Student: The target is hydrogenase maturation factor HypA, from the Terrabacteria group.

Target sequence: MHELGIVFHIAKMVENAARQNNVKRIAKVTLEIGEVSAIVNDYLEDCWNWNAKKSELLKDSKLEIINIKAVSYCDACHKEYETVKYGKICPFCGSSNTYLLRGNEANLKEIAVYDDKINKHSKK

Starting minibinder: QRIIPYNINFKDLVRLLSLLEEIIKTGSKRAEKEFVELFKRLIKESKNTEIYYSFMEVYEEFLKQ

Computed backbone of the complex, before any changes:
Amino acid sequence: MHELGIVFHIAKMVENAARQNNVKRIAKVTLEIGEVSAIVNDYLEDCWNWNAKKSELLKDSKLEIINIKAVSYCDACHKEYETVKYGKICPFCGSSNTYLLRGNEANLKEIAVYDDKINKHSKK
Amino acid sequence: QRIIPYNINFKDLVRLLSLLEEIIKTGSKRAEKEFVELFKRLIKESKNTEIYYSFMEVYEEFLKQ
């Protein structure tokens, strides 16, 4: 799908952050992905692993995905409900006057880096 | 290990990719116009050449398909 384009963009952001912080290697990249974001997590992970092999900075890094549950709100009865279970129709009153509160997120949350630039001789 | 918090939203990138797919599938002139407008707005608001290069890479990769 478009997961490769997302991976290219994230890798560029991570490369910029590494340069600014004088980091040689990335251990992990953490994303927040909404349940209804239309992003296929397995494809995203496959694309990341393929791209990471090409980079000394990203080599052997892991992609962590935090899923955010989709929740909708009903304007007719003022209740929240699980979007995936019930869709557009409120399970409490049957109204279609509903909208998504959360679950379409796409965020680069954080990166984990190694600090190995100064160690000539590690004692620990 | 050290954690660097970022909290950078990339939903606009996802929307750009969705518009590109619609253009390819349907030839929609409306989707093409929306893509160009969104792309221009993101470049203008970012003022960051790194973001520009990231979007250009996505666009070029899309055209190869």
């Amino acid at each position: 799908m478009h997961e490769l384009g997302i991976v290219f963009h994230i890798a560029k952001m991570v490369e910029n952050a590494a340069r600014q912080n004088n980091v040689k290697r990335i251990a992990k990249v953490t994303l927040e992905i909404g349940e209804v974001s239309a992003i296929v997590n397995d494809y995203l992970e496959d694309c990341w692993n393929w791209n990471a092999k090409k980079s000394e900075l990203l080599k052997d890094s892991k992609l962590e995905i935090i899923n955010i549950k989709a929740v909708s709100y009903c304007d007719a009865c003022h209740k929240e409900y699980e979007t995936v279970k019930y869709g557009k129709i409120c399970p409490f009153c049957g109204s279609s006057n509903t909208y998504l509160l959360r679950g379409n997120e796409a965020n680069l949350k954080e990166i984990a880096v190694y600090d190995d630039k100064i160690n000539k001789h590690s004692k620990k | 290990q050290r954690i660097i918090p970022y909290n950078i939203n990339f939903k606009d990138l996802v929307r750009l990719l969705s518009l590109l797919e619609e253009i390819i599938k349907t030839g929609s002139k409306r989707a093409e116009k929306e893509f160009v407008e969104l792309f221009k707005r993101l470049i203008k608001e970012s003022k960051n050449t790194e973001i520009y290069y990231s979007f250009m890479e996505v666009y070029e990769e899309f055209l190869k398909q």

Tutor: All structures and binding changes here are computed predictions, not measurements.

Student: What does the first round's pair, Leu13→Ile and Val14→Phe, do?

Tutor: Binder Leu13 rests on target His9, and Val14 on target Ile6. Predicted affinity is essentially unchanged, so the starting design remains the incumbent. Phe14 additionally reaches target His2, Ala38 and Ile39, without evident benefit.

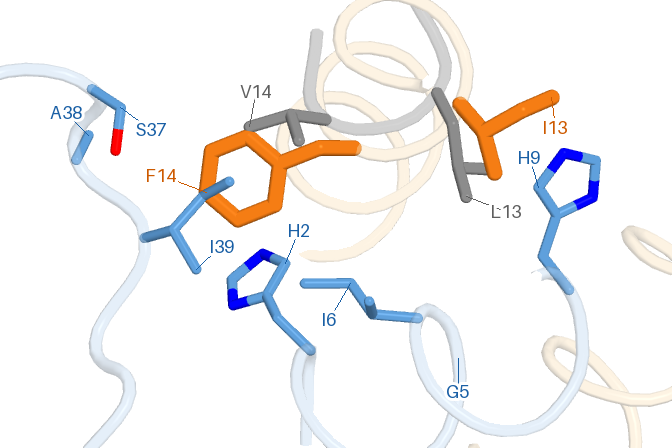
Val14→Phe and Leu13→Ile, with old side chains gray, new ones orange, and target residues, including Ile6 and His9, blue. In every panel, a dashed line is a polar contact in that particular model; the text counts only contacts that most of the models share.

Student: And Tyr6→Met?

Tutor: This loop tyrosine lies against target Ala17 and Leu108. Predicted affinity rises sharply, making this the incumbent. Met6 keeps those contacts and a backbone bond to target Lys109, adding Glu110 and Ile111. Its flexible, nonpolar chain probably fits better between the target's helix and strand.

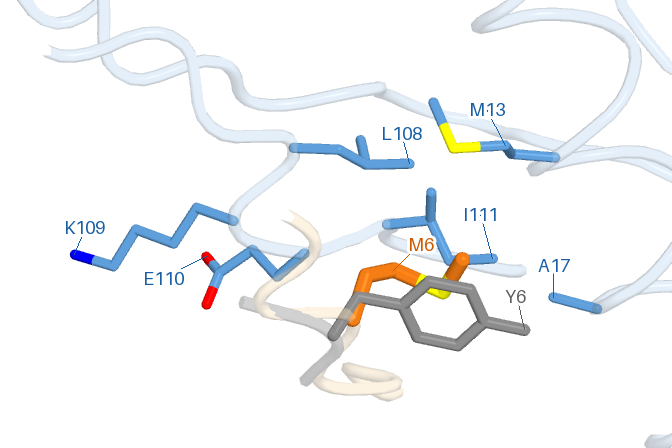
Tyr6→Met beside target Ala17, Leu108 and Ile111.

Student: What about Ile3→His with Ser54→Glu?

Tutor: Ile3, in the binder's first strand, touches target Glu110 and Ala112; Ser54, in its third helix, touches target Lys12. The predicted effect is neutral, and neither is kept. His3 hydrogen-bonds to target Glu110, while Glu54 only grazes the target.

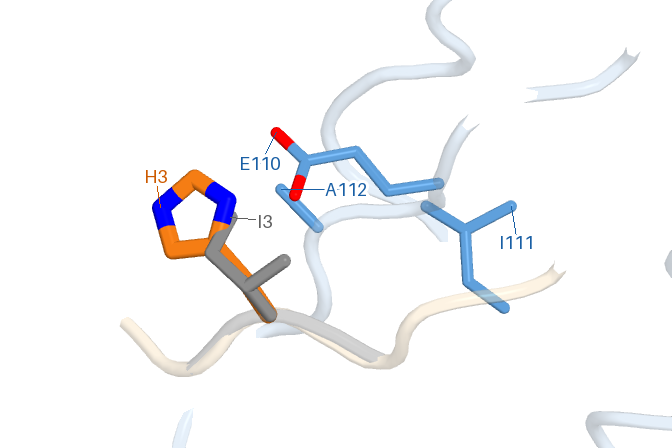
Ile3→His near target Glu110 and Ala112.

Student: Gln1→Val, Met6→Tyr and Val58→Ile?

Tutor: Gln1 touches target Ala27, Met6 occupies its niche, and third-helix Val58 meets target Phe8. Predicted affinity falls, so the incumbent stays. Tyr6 lacks methionine's contacts with target Glu110 and Ile111, making that reversal the likeliest cause.

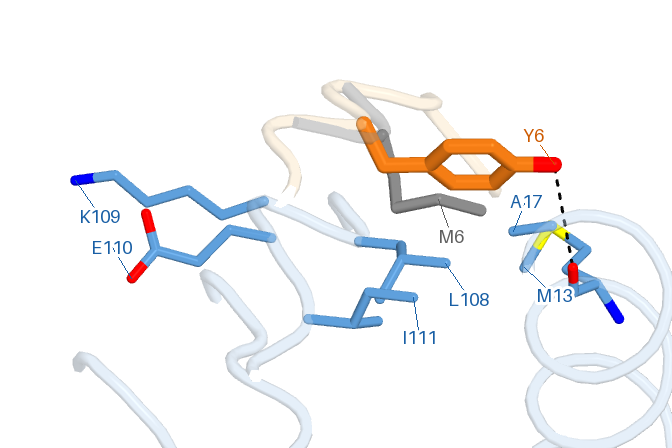
Met6→Tyr among target Met13, Ala17 and Leu108.

Student: How do Arg2→His and Asn9→Val fare?

Tutor: Both are strand residues: Arg2 pairs with target Val113 through the backbone, and Asn9 hydrogen-bonds to target Asn107. Predicted affinity holds level; neither is retained. The histidine adds a bond to target Asp115, while valine loses the one to Asn107.

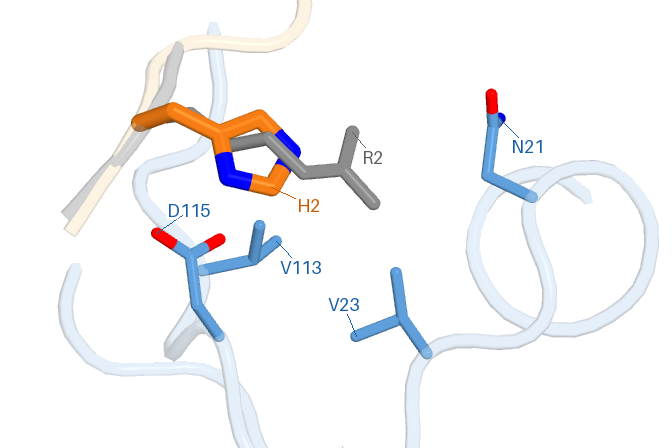
Arg2→His near target Val113 and Asp115.

Student: Gln1→Lys?

Tutor: The terminal glutamine leans on target Ala27. Predicted affinity hardly moves, leaving the incumbent in place, although lysine also reaches target Tyr114.

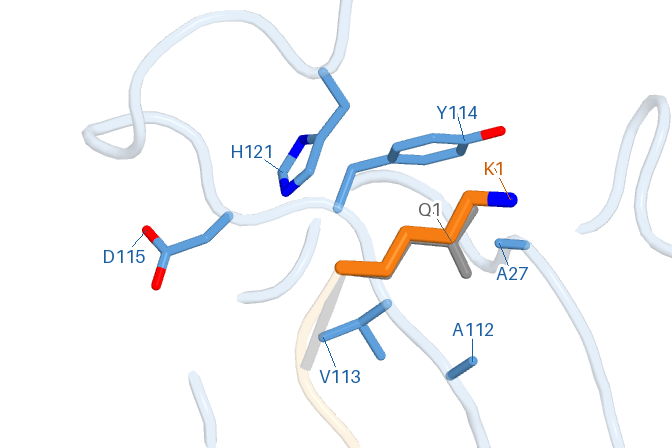
Gln1→Lys beside target Ala27 and Tyr114.

Student: What happens with Phe10→Val?

Tutor: Phe10, in the binder's first helix, contacts target Ile6, Ile10, Ala106 and Asn107. Predicted affinity is lower, so phenylalanine stays. Valine gains target Leu108 but loses Ile6; it may be too short to fill this hydrophobic site.

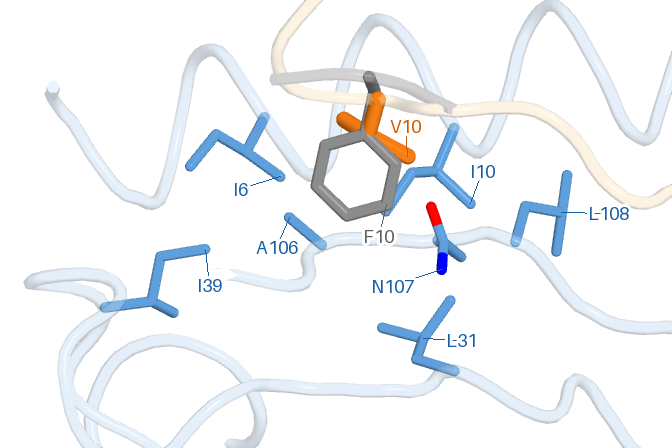
Phe10→Val among target Ile6, Ile10 and Leu108.

Student: And Phe62→Tyr?

Tutor: This third-helix ring touches target Met1. The predicted effect is negligible, and the edit is dropped. Tyrosine makes no lasting contact, suggesting the original one matters little.

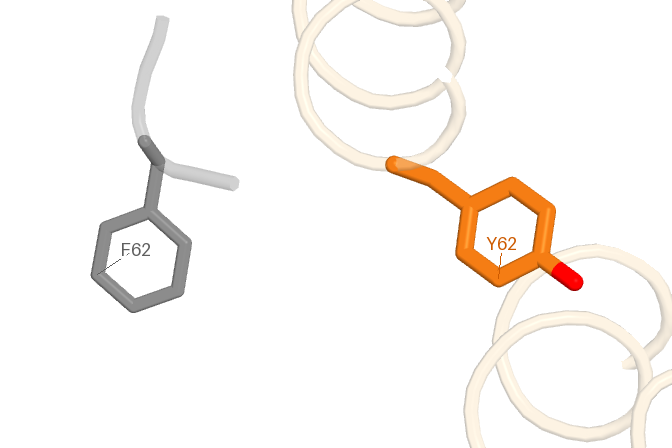
Phe62→Tyr, with the old binder overlaid on the new pose and no target residue close enough to draw.

Student: Pro5→Ser?

Tutor: This strand proline only brushes target Lys109 and Glu110. Predicted affinity is similar, so proline remains. Serine is equally peripheral.

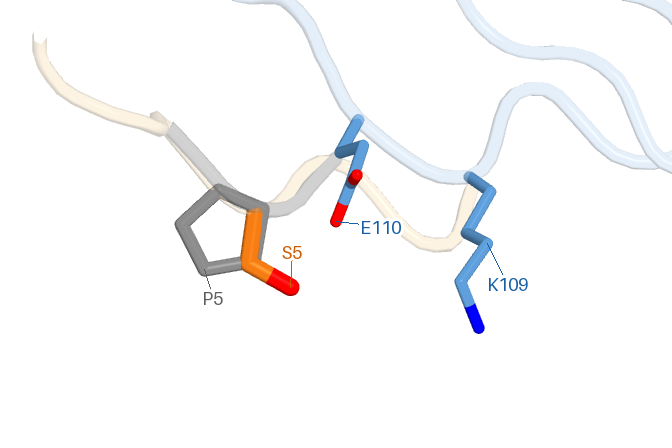
Pro5→Ser near target Lys109 and Glu110.

Student: What of Arg2→Leu, Asn9→His and Lys11→Tyr?

Tutor: Arg2 and Asn9 bond to target Val113 and Asn107 respectively; first-helix Lys11 touches target Asn104 and Ala106. Predicted affinity stays about level, and the incumbent stands. The replacements preserve these interactions, with Tyr11 adding target Ser37.

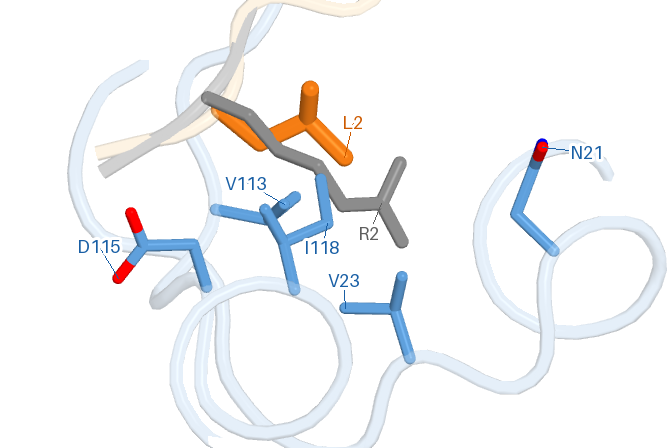
Arg2→Leu near target Val23 and Val113.

Student: Pro5→Trp, Phe10→Gln and Val58→Tyr?

Tutor: Pro5 is peripheral, Phe10 fills the site around target Ile6 and Ile10, and Val58 meets target Phe8. The predicted effect is strongly negative; all are discarded. No reliable pose emerges, so contacts cannot explain it. Burying polar glutamine is a plausible cost, but is not isolated here.

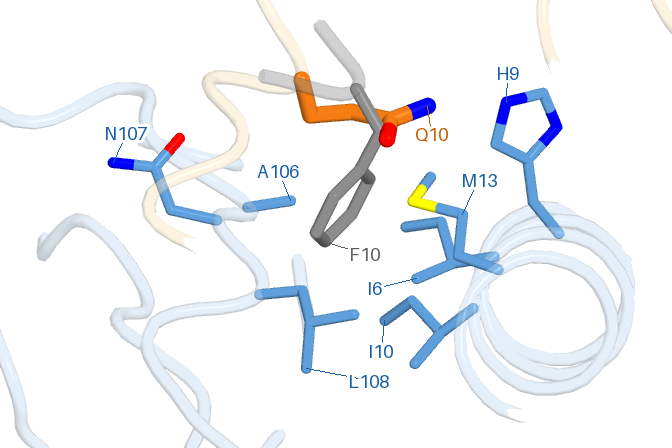
Phe10→Gln with target Ile6, Ile10 and Leu108.

Student: How about Arg2→Lys, Lys11→Glu and Ile51→Val?

Tutor: Arg2 pairs with target Val113, Lys11 meets target Asn104 and Ala106, and third-helix Ile51 touches target His9. Predicted affinity barely changes, and none carries forward. Glu11 shifts toward target Glu105 and Val51 loses contact. Lys2 keeps the backbone pairing, which apparently tolerates varied side chains.

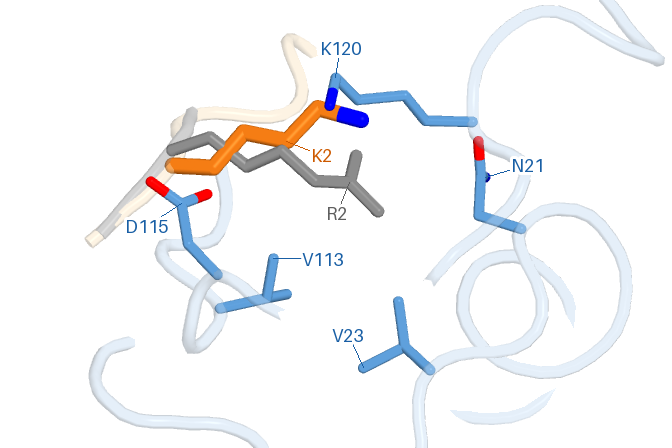
Arg2→Lys near target Val113 and Asp115.

Student: Ile3→Trp with Leu13→Ser?

Tutor: Ile3 lies over target Glu110 and Ala112, and Leu13 against target His9. The predicted effect is neutral, so the incumbent holds. Both replacements keep those partners, serine adding a hydrogen bond.

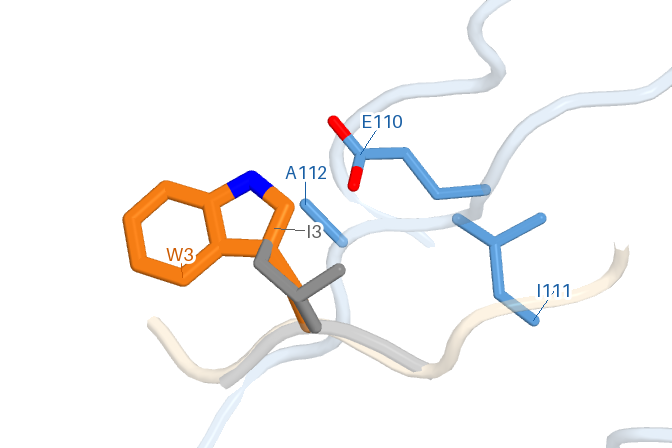
Ile3→Trp beside target Glu110 and Ala112.

Student: What about Ile3→Lys, Lys11→Thr and Phe55→Ala?

Tutor: Ile3 touches target Glu110 and Ala112, Lys11 meets target Asn104 and Ala106, and third-helix Phe55 skims target His9. Predicted affinity is much higher, and all three enter the incumbent. Lys3 forms a salt bridge with target Glu110, Thr11 hydrogen-bonds to target Ala106's backbone, and Ala55 makes no steady contact. The new polar pairings may secure the binder along the target's strand, though no edit can take sole credit.

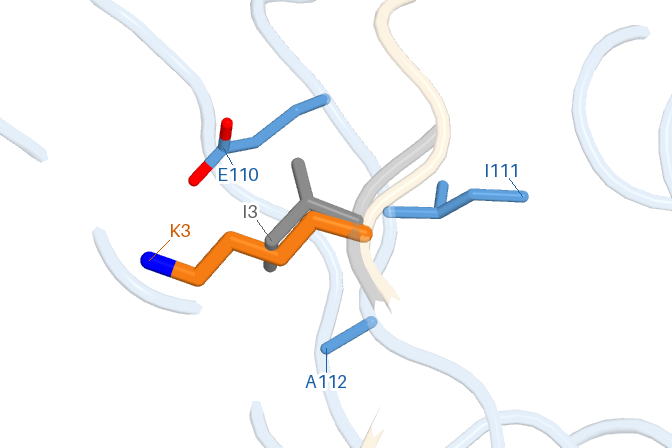
Ile3→Lys beside target Glu110 and Ala112.

Student: And Glu57→Trp?

Tutor: Third-helix Glu57 touches target His9 and forms a salt bridge with target Lys12. The edit is expected to reduce affinity greatly and is rejected. Tryptophan meets target Phe8 instead, and binder Glu21 loses target Met1. Losing the charge pair while adding bulk probably unsettles the helices' placement.

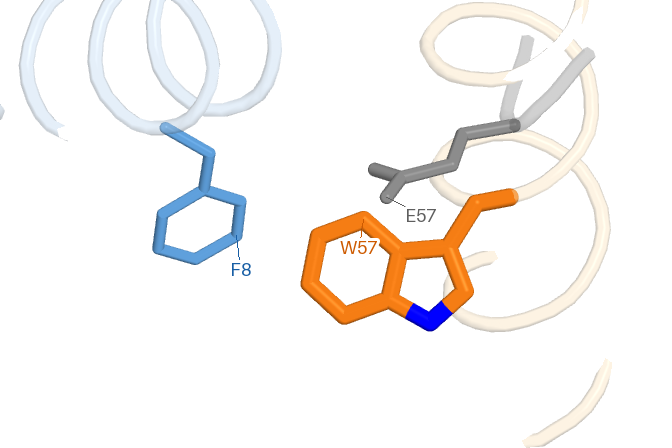
Glu57→Trp near target Phe8, with the old binder overlaid on the new pose.

Student: Phe10→Leu with Ser18→Ile?

Tutor: Phe10's neighbors now include target Ile6, Ile10, Leu31 and Leu108, while first-helix Ser18 scarcely reaches target His2. Predicted affinity rises, and both are kept. Leu10 trades target Ile6 and Leu31 for Met13, and Ile18 settles against target His2. Leucine may fill the site where valine falls short, but either edit could supply the gain.

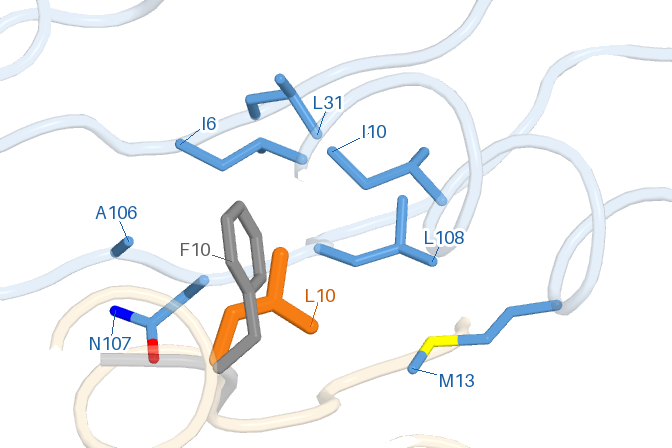
Phe10→Leu among target Ile10, Met13 and Leu108.

Student: Lys3→Ala, Ile4→Leu and Leu10→Met?

Tutor: Lys3 pairs with target Glu110, Ile4 contacts target Asn21, Ile111 and Val113, and Leu10 occupies the hydrophobic site. Predicted affinity is about the same, so the incumbent stays. Leu4 keeps its partners, and Met10 still reaches target Ile10 and Met13. Ala3 loses the salt bridge, suggesting it is not essential.

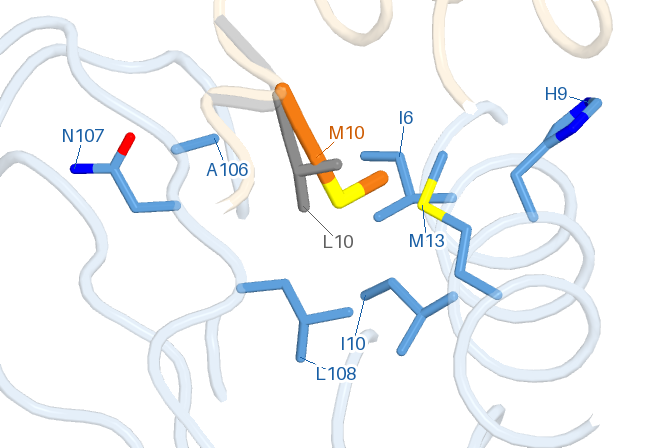
Leu10→Met among target Ile10, Met13 and Ala106.

Student: Which design is best overall?

Tutor: The one carrying Ile3→Lys, Tyr6→Met, Phe10→Leu, Lys11→Thr, Ser18→Ile and Phe55→Ala. Its predicted affinity is far higher than the starting design's, and its interface is confidently modelled.

Final sequence: QRKIPMNINLTDLVRLLILLEEIIKTGSKRAEKEFVELFKRLIKESKNTEIYYSAMEVYEEFLKQ

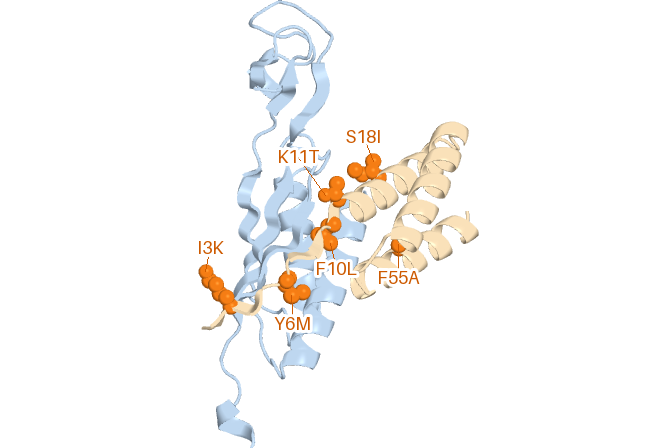
The final complex, with the target pale blue, the binder pale orange, and side chains differing from the start as orange spheres.

Student: What does this target want from a binder?

Tutor: The predictions favor backbone pairing along the target's Ala106 to Val113 strand, through binder positions 2, 4, 6, 7, 8, 10 and 11. Nonpolar side chains accompany it: isoleucine or leucine at 4, methionine at 6, and leucine, methionine or phenylalanine at 10. Threonine at 11 adds a hydrogen bond, while lysine at 3 offers a possibly dispensable salt bridge.

On the binder's helices, the favored design places Ile18 against target His2 and acidic Glu57 against target Lys12. Binder positions 1, 2, 9, 13 and 62 appear tolerant, and extra contacts alone often bring no predicted gain. The predictions argue against tyrosine at 6, valine and possibly polar residues at 10, and trading the charge at 57 for a bulky ring.